Client: What is the target?

Consultant: FliS, a flagellar secretion chaperone from Verrucomicrobiae, or possibly one domain of it.

Target sequence: MLRSPLQSYKTISLETAPPGQLVLMLFDGAIKFLERAKLGFGIEDPVEMNETVHNNITRAQDIINELNSTLNMDQGGEVAVVLRDLYVYLDNRLFESNIRKELEGVQEVIDRLSTVQAGWSEMLELESAVA

Client: Where would this 74-residue minibinder sit on it?

Starting design: SEELRELIDEKFDQLDAVLELALDLYRRLRENGDDSGENRRLRRIAARAIKRFQKIMQQLRELIEREEEEERRQ

Predicted structure:
Amino acid sequence: MLRSPLQSYKTISLETAPPGQLVLMLFDGAIKFLERAKLGFGIEDPVEMNETVHNNITRAQDIINELNSTLNMDQGGEVAVVLRDLYVYLDNRLFESNIRKELEGVQEVIDRLSTVQAGWSEMLELESAVA
Amino acid sequence: SEELRELIDEKFDQLDAVLELALDLYRRLRENGDDSGENRRLRRIAARAIKRFQKIMQQLRELIEREEEEERRQ
């Protein structure tokens, strides 16, 4: 029987991609920019350090805010409320981390985004398994 | 090394570009109905963007790992 619960991610991305796959990509991108911001804390030149941390945190915040705005328009329900509250928290945490140059806040946001991404990935895998 | 840092910076520029495309595609897909020919076209473009994104992310991981190895030796 070919009803594997997990059809390969590669198979889906070769033909067409549903909007949910772009959400996974956006989570990955936000996390990658935050990882770059973490490396920025180690830069010796203060101007370069501030610019690297700021630019990468701000880029991740842009992605988070876009995800938040589309969530409110497209989904609704209790899960959307929880996610909206989370995205607002993460944005504020990043804002504080950027001002105070706190690596710990950036790491917390990476961890929480990774958790949400994993849940999103599981949901998409379950949806493709129905086909 | 300076060469490795330049390669990493170039990959982050490529990452930024593909993520801008992803944001644009997502907005358009949200605004178009699921049954439109434009929706199907946008989803095909999205699949290609995801593949490019995955390749960029793999290359970036490899470059960052190489940079970290060099720093530990120096």

Consultant: Its two helices cover a hydrophobic patch around the target's Leu22, Met25, Leu26 and Phe33, bordered by charged residues and a loop containing Thr16. The structures are predictions, and every verdict on binding is computed from them rather than measured.

Client: Trial 1 makes the binder substitutions Arg30Ala, Arg43Thr and Phe53Tyr. What happens?

Consultant: The variant is predicted to bind more weakly, so the start remains the running best. Tyr53 adds hydrogen bonds to the target's Asp28 and Gly29 backbone, but the shorter residues at 30 and 43 give up contacts with target Asp74, Thr16 and Ala17. The binder also shifts, making blame hard to assign.

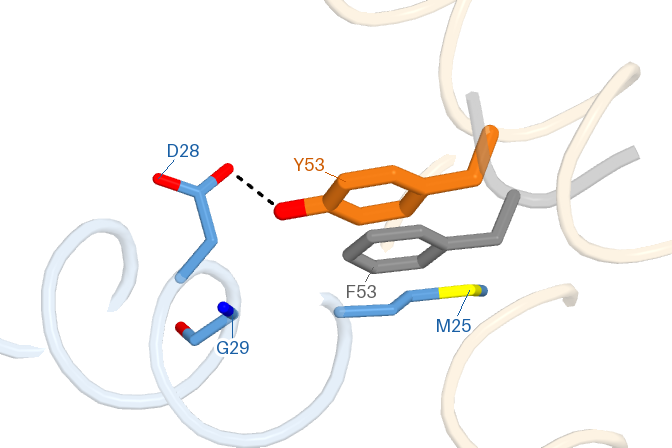
Phe53Tyr beside target Met25, Asp28 and Gly29, with the old side chain gray, the new one orange and target residues blue. Throughout, dashed lines are the polar contacts of just the one model drawn; the text counts only contacts that most of the models share.

Client: What about Leu15Met and Ala22Gly in trial 2?

Consultant: This pair is predicted to bind more tightly and becomes the running best. Met15 lies against target Lys32 and Phe33, as leucine did, while Gly22 only grazes target Leu22 and Met25, having lost alanine's packing on the latter. These contacts don't explain the gain.

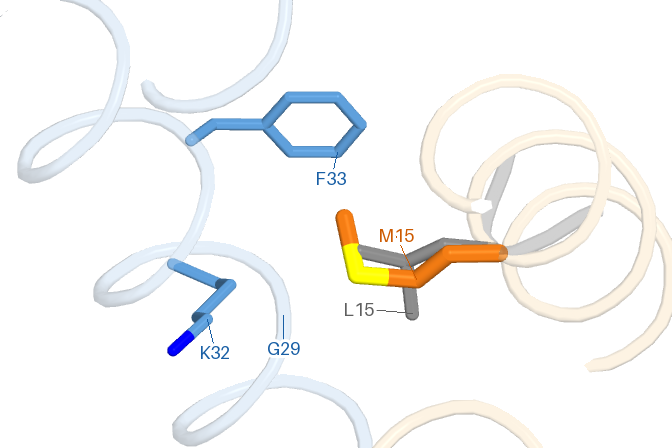
Leu15Met with target Gly29, Lys32 and Phe33.

Client: Trial 3 tries Ile8Gln, Tyr26Thr and Ala49Ile.

Consultant: Predicted binding is much weaker, and they are dropped. The binder's Tyr26 spanned target Pro19, Leu22, Val23 and Thr70, whereas threonine reaches only Pro18, which may be part of the cost. Ile49 presses on target Met25, where alanine made only light contact. Position 8 stays off the interface.

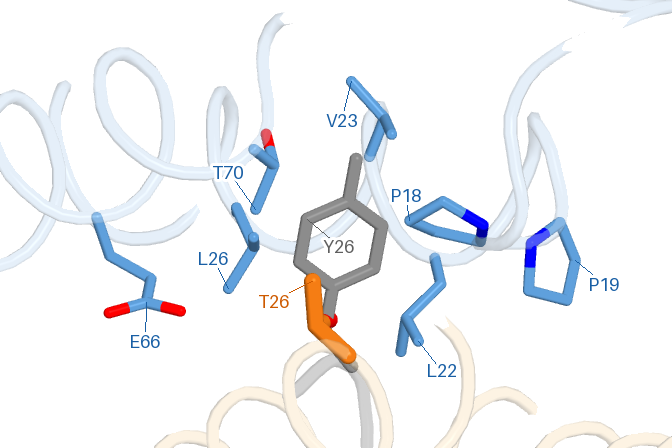
Tyr26Thr with target Pro18, Pro19, Leu22, Val23 and Thr70.

Client: And trial 4, with Tyr26Asn, Phe53Tyr and Glu70Ala?

Consultant: It is predicted to bind about as tightly as the running best, which stays. Asn26 trades the ring's broad packing for hydrogen bonds to target Glu66 and Thr70, so a small residue seems workable here if it finds polar partners. Tyr53 hydrogen-bonds to target Asp28, and binder position 70 has no lasting contact.

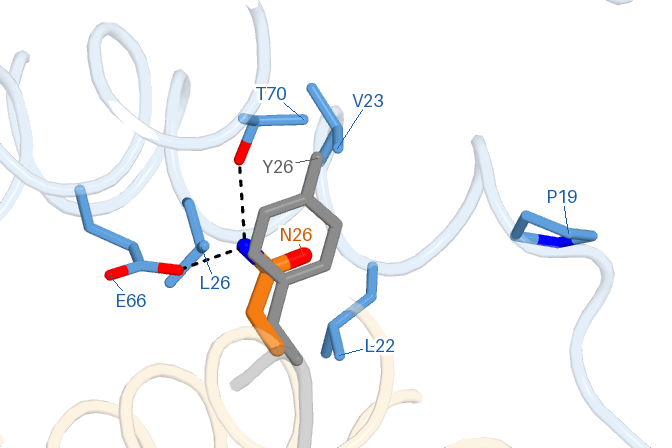
Tyr26Asn with target Leu22, Leu26, Glu66 and Thr70.

Client: How do Asp16Trp and Ala49Leu fare in trial 5?

Consultant: They are predicted to bind more weakly and aren't kept. Trp16 covers target Phe33, Arg59 and Ile63. Binder Asp16 and Glu20 lose their salt bridges to that arginine, though Asp13 forms one. Leu49 adds bulk yet still only brushes target Met25. Either substitution could be responsible.

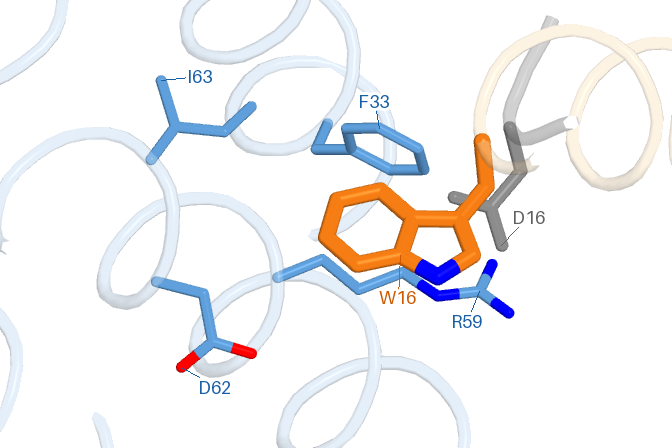
Asp16Trp with target Phe33, Arg59, Asp62 and Ile63.

Client: Trial 6 pairs Leu25Phe with Ala49Tyr.

Consultant: The pair is predicted to bind far more weakly, with no reliable placement on the target, and is discarded. The original residues just skimmed target Leu22 and Met25, respectively. There may be no room for rings, and every enlargement of binder Ala49 so far has accompanied a loss.

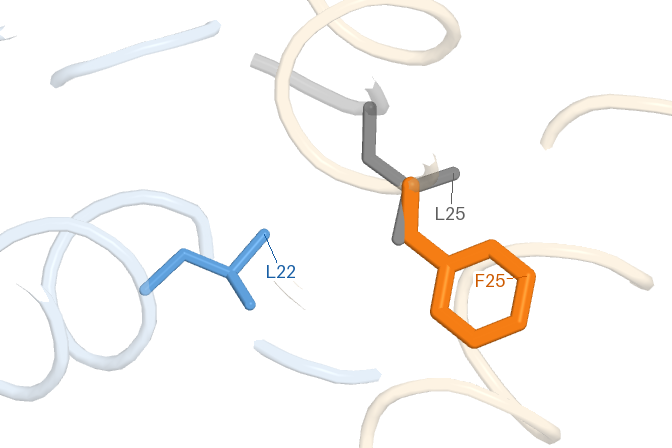
Leu25Phe near target Leu22.

Client: What comes of Phe12Trp, Arg43Trp and Ile64Gln in trial 7?

Consultant: Much weaker binding is predicted, so the running best stands. Trp12 keeps phenylalanine's contacts with target Lys32 and Arg36, and Gln64 loses only a marginal one. Trp43 gives up arginine's hydrogen bonds to target Thr16 and Ala17 without settling firmly anywhere. Its bulk may suit that loop poorly, but its effect isn't isolated.

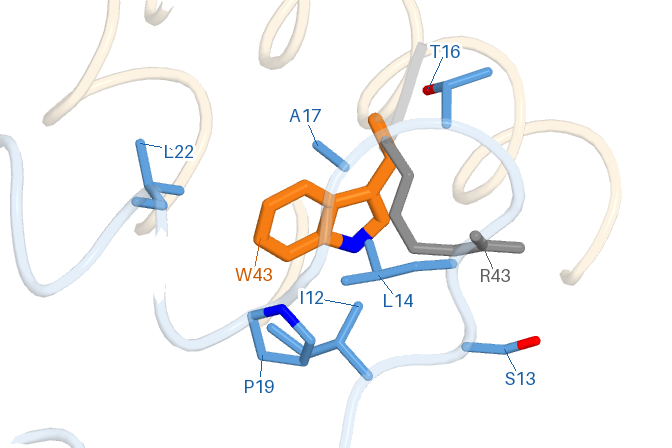
Arg43Trp with target Thr16, Ala17, Pro19 and Leu22.

Client: Trial 8 brings Arg43Ile, Ala46Pro and Gln54Glu.

Consultant: These are predicted to bind far more weakly and are set aside. No dependable complex emerges. Binder Arg43 held the target's loop, Ala46 rested on target Leu22, and Gln54 had no regular partner. Proline lacks the backbone hydrogen a helix needs, so distortion of the second helix is plausible.

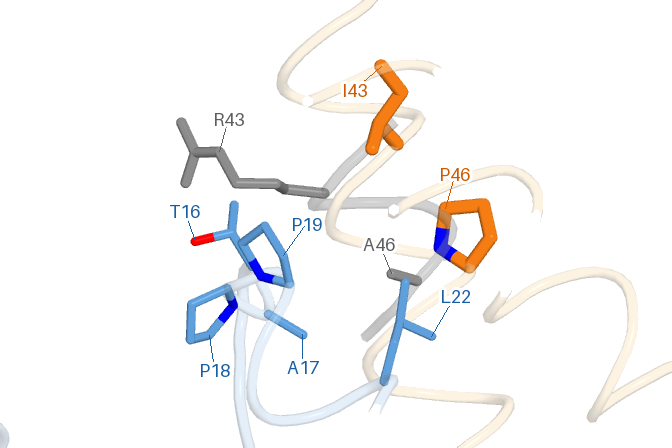
Arg43Ile and Ala46Pro, overlaid on the earlier pose, with target Thr16, Ala17 and Leu22.

Client: In trial 9, we have Asp16Trp, Phe53Tyr and Met57Asp.

Consultant: The trio is predicted to bind more tightly and is carried forward as the running best. Trp16 again spreads over target Phe33, Arg59 and Ile63, with binder Asp13 bridging to the arginine. Tyr53 keeps the ring's packing on target Met25 and hydrogen-bonds to Asp28 and the Gly29 backbone. Asp57 turns methionine's packing on target Lys32 into a salt bridge, despite lying near the like-charged Asp28. No single substitution can claim the gain, though it casts suspicion on Ala49Leu in trial 5.

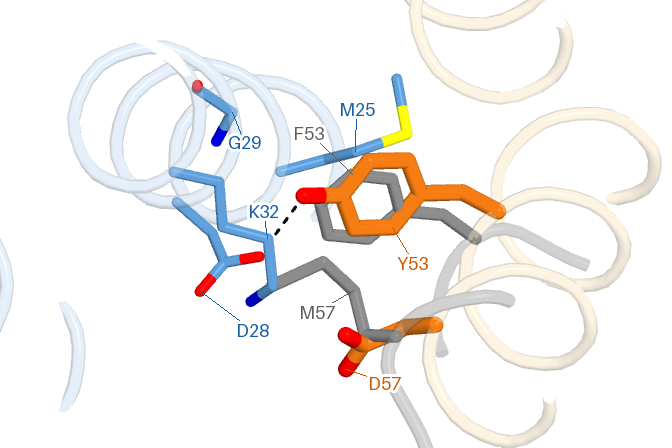
Phe53Tyr and Met57Asp with target Met25, Asp28, Gly29 and Lys32.

Client: What do Arg30Ala and Arg43Ser do in trial 10?

Consultant: Predicted binding is essentially unchanged, and so is the running best. Ala30 still meets target Thr70 but loses arginine's hydrogen bonds to it and to Thr11. Ser43 loses the hydrogen bond to target Thr16 and only skims the loop. Apparently neither arginine is essential in this design.

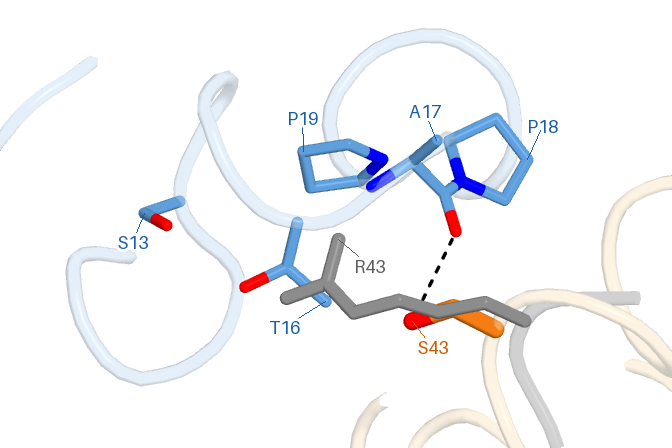
Arg43Ser with target Thr16, Ala17, Pro18 and Pro19.

Client: Trial 11 combines Tyr26Asn with Arg30Ala.

Consultant: Tighter binding is predicted, making this the running best. Asn26 covers less surface than tyrosine but hydrogen-bonds to both target Glu66 and Thr70, where tyrosine bonded only to Thr70. Ala30 sits against target Lys10 and Thr70, and binder Arg27 gains a backbone hydrogen bond with Glu66. The smaller pair may let the helix seat better, although each substitution also appeared in a trial with no gain.

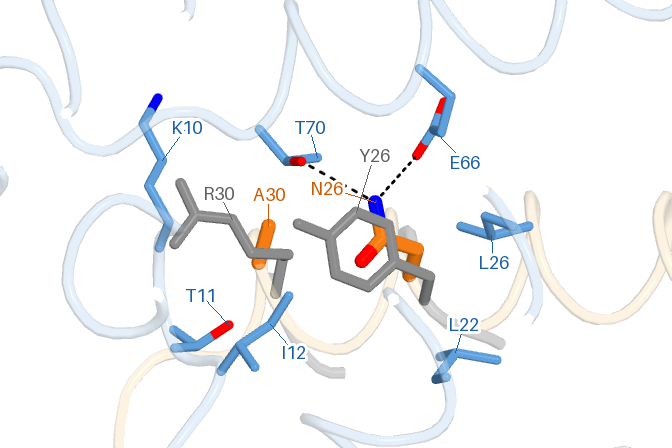
Tyr26Asn and Arg30Ala with target Lys10, Leu26, Glu66 and Thr70.

Client: How about Glu6Arg, Leu29Phe and Ala47Val for trial 12?

Consultant: That variant is predicted to bind much more weakly and isn't retained. It has no trustworthy docked position. Of the three original residues, only Leu29 touched the target, lightly at Leu22, so the earlier contacts explain little.

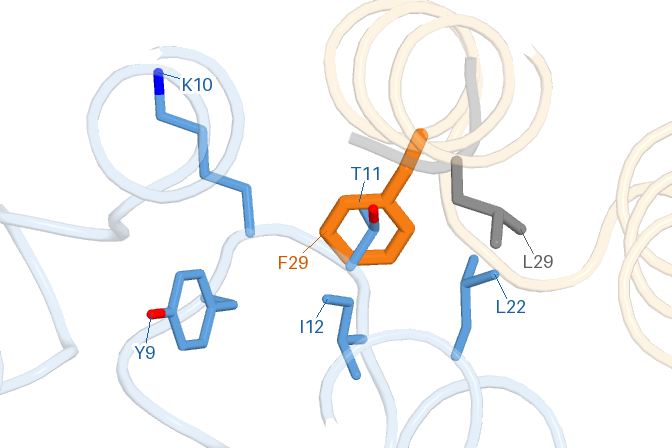
Leu29Phe, overlaid on the earlier pose, with target Lys10, Thr11, Ile12 and Leu22.

Client: Trial 13 uses Leu29Phe and Arg61Gly.

Consultant: Predicted binding falls sharply, so neither is adopted. The binder moves, Phe29 finds no stable partner, and binder Asn26 and Arg27 lose their hydrogen bonds with target Glu66. Position 61 is off the interface, though glycine could loosen its helix.

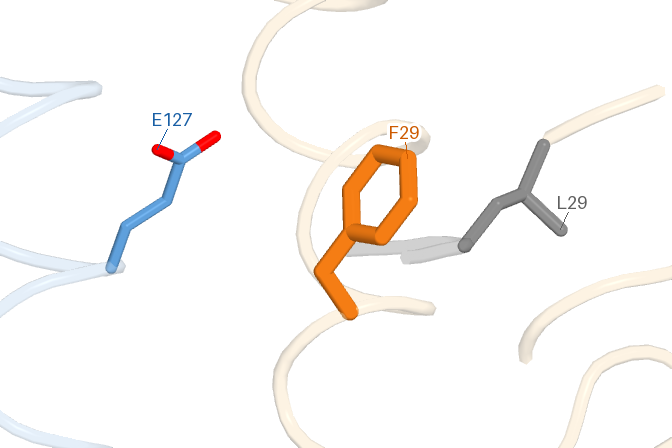
Leu29Phe near target Glu127, with the old binder overlaid on the new pose.

Client: And Leu29Met, Arg43Thr and Glu67Leu in trial 14?

Consultant: They are predicted to bind about equally well, leaving the running best in place. Met29 reaches target Thr11, and Thr43 meets Pro18 instead of Thr16 and Pro19. Binder Asn26 lets go of target Glu66, while Leu67 makes no lasting contact. A flexible chain seems tolerable at 29.

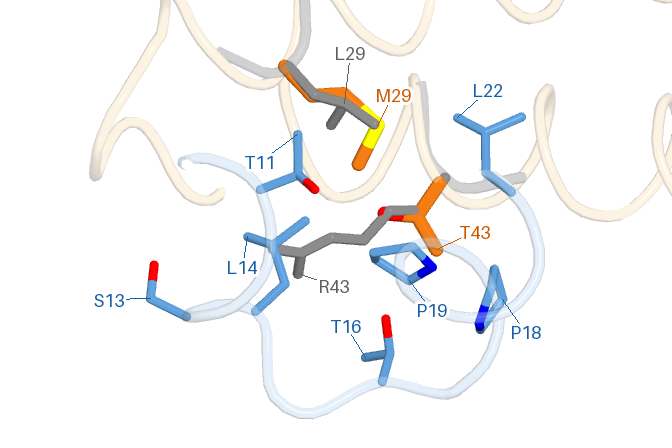
Arg43Thr and Leu29Met with target Thr11, Thr16, Pro18 and Pro19.

Client: Trial 15 is Glu6Arg with Leu29Phe.

Consultant: It is predicted to bind far more weakly and is dropped. Again no convincing complex forms, so trial 12's loss didn't require Ala47Val. Since binder Glu6 had no regular target contact, the ring at 29, near target Leu22, is the likelier cause.

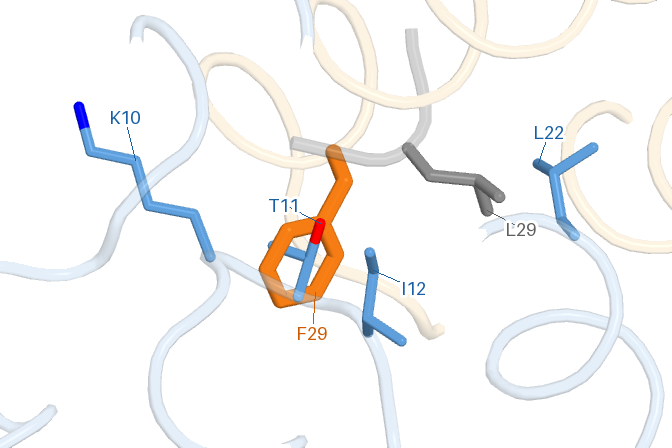
Leu29Phe, overlaid on the earlier pose, beside target Lys10, Thr11, Ile12 and Leu22.

Client: What happens with Met15Glu and Ala46Val in trial 16?

Consultant: The prediction is much weaker binding, with no credible pose, so both are left behind. Met15 lay along target Lys32. Glutamate might pair with lysine, but it also brings charge to the edge of a hydrophobic patch. Valine, less suited to helices than alanine, could crowd target Leu22. Either might be responsible.

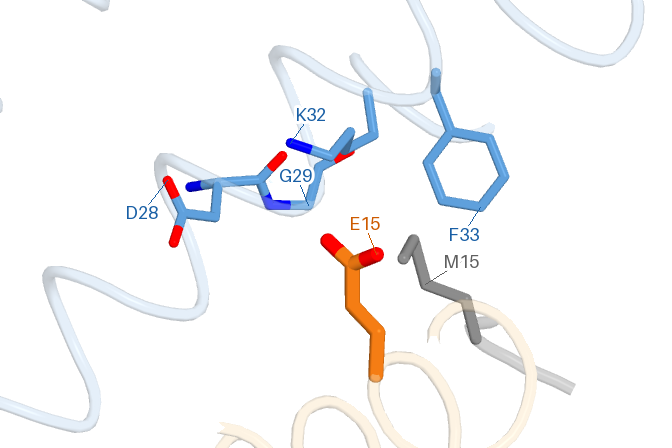
Met15Glu with target Asp28, Gly29, Lys32 and Phe33.

Client: Trial 17 has Leu29Phe, Lys51Ala and Leu60Ile.

Consultant: These too are predicted to bind far more weakly and aren't kept. The binder can't be placed with confidence. Its Lys51 and Leu60 had no consistent target contacts, and the recurring Phe29 again draws suspicion.

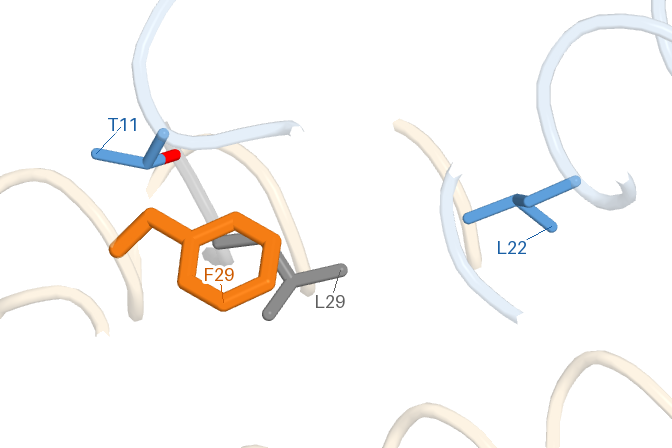
Leu29Phe, overlaid on the earlier pose, with target Thr11 and Leu22.

Client: What of Leu29Ile, Arg61Asp and Glu65Ala in trial 18?

Consultant: A large drop in binding is predicted, with no reliable pose, and the running best holds. Isoleucine branches next to the backbone and may fit near target Leu22 less well than leucine or methionine. The charge changes at binder positions 61 and 65, away from the interface, could also matter.

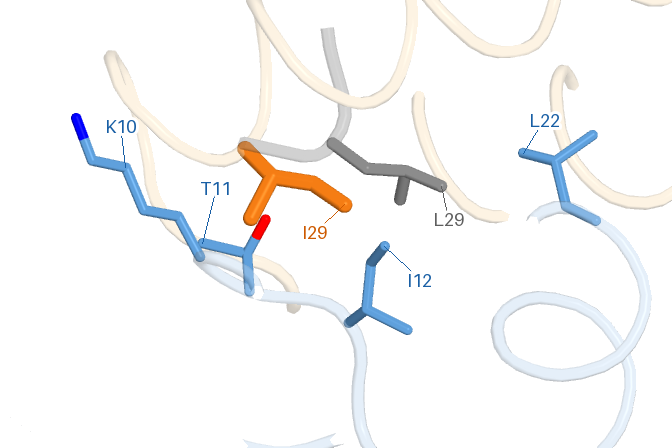
Leu29Ile, overlaid on the earlier pose, with target Lys10, Thr11, Ile12 and Leu22.

Client: Trial 19 puts Leu29Phe with Ala47Val.

Consultant: The pair is predicted to bind much more weakly and is discarded. The binder shifts, losing the hydrogen bonds its Asn26 and Arg27 made with target Glu66. Phe29 has no steady partner, and Val47 merely grazes target Glu78. Phenylalanine at 29 has accompanied a large loss in every combination, suggesting it doesn't fit.

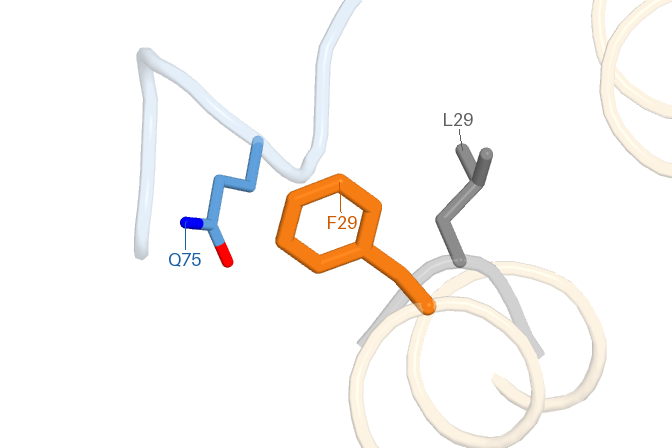
Leu29Phe near target Gln75, with the old binder overlaid on the new pose.

Client: Which design is best overall?

Consultant: The one from trial 11, carrying Leu15Met, Asp16Trp, Ala22Gly, Tyr26Asn, Arg30Ala, Phe53Tyr and Met57Asp. It is predicted to bind far more tightly than the start, with a confidently modelled interface.

Final design: SEELRELIDEKFDQMWAVLELGLDLNRRLAENGDDSGENRRLRRIAARAIKRYQKIDQQLRELIEREEEEERRQ

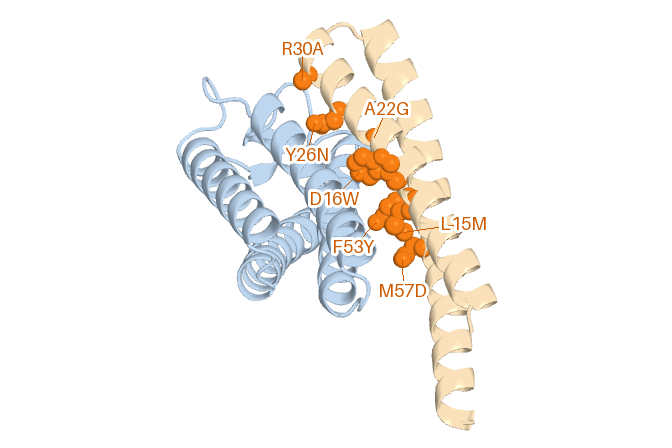
The whole final complex, with the target pale blue, the binder pale orange and side chains that differ from the start as orange spheres.

Client: So what does this target want from a binder?

Consultant: The predictions favor a hydrophobic center with matched polar edges. Binder Leu19, Leu23 and Ile50 cover the patch formed by target Leu22, Met25, Leu26 and Ile63. Aromatic Phe12 and Trp16 meet target Phe33, with Met15 alongside on Lys32.

Around them, acidic binder residues at 9, 13 and 57 pair with target Arg36, Arg59 and Lys32. Tyr53 offers a ring to target Met25 and a hydroxyl to Asp28. Binder Asn26 and Arg27 engage target Glu66, with asparagine also bonding to Thr70 and a small Ala30 beside it. Position 43 can be arginine, serine or threonine, depending on the design.

The predictions disfavor phenylalanine at binder position 29 most consistently, followed by enlarging Ala49. More tentatively, avoid isoleucine at 29, threonine at 26, glutamate at 15, bulky rings at 25 or 43, and proline or valine at 46. All these substitutions came in combinations, so their individual effects remain inferences.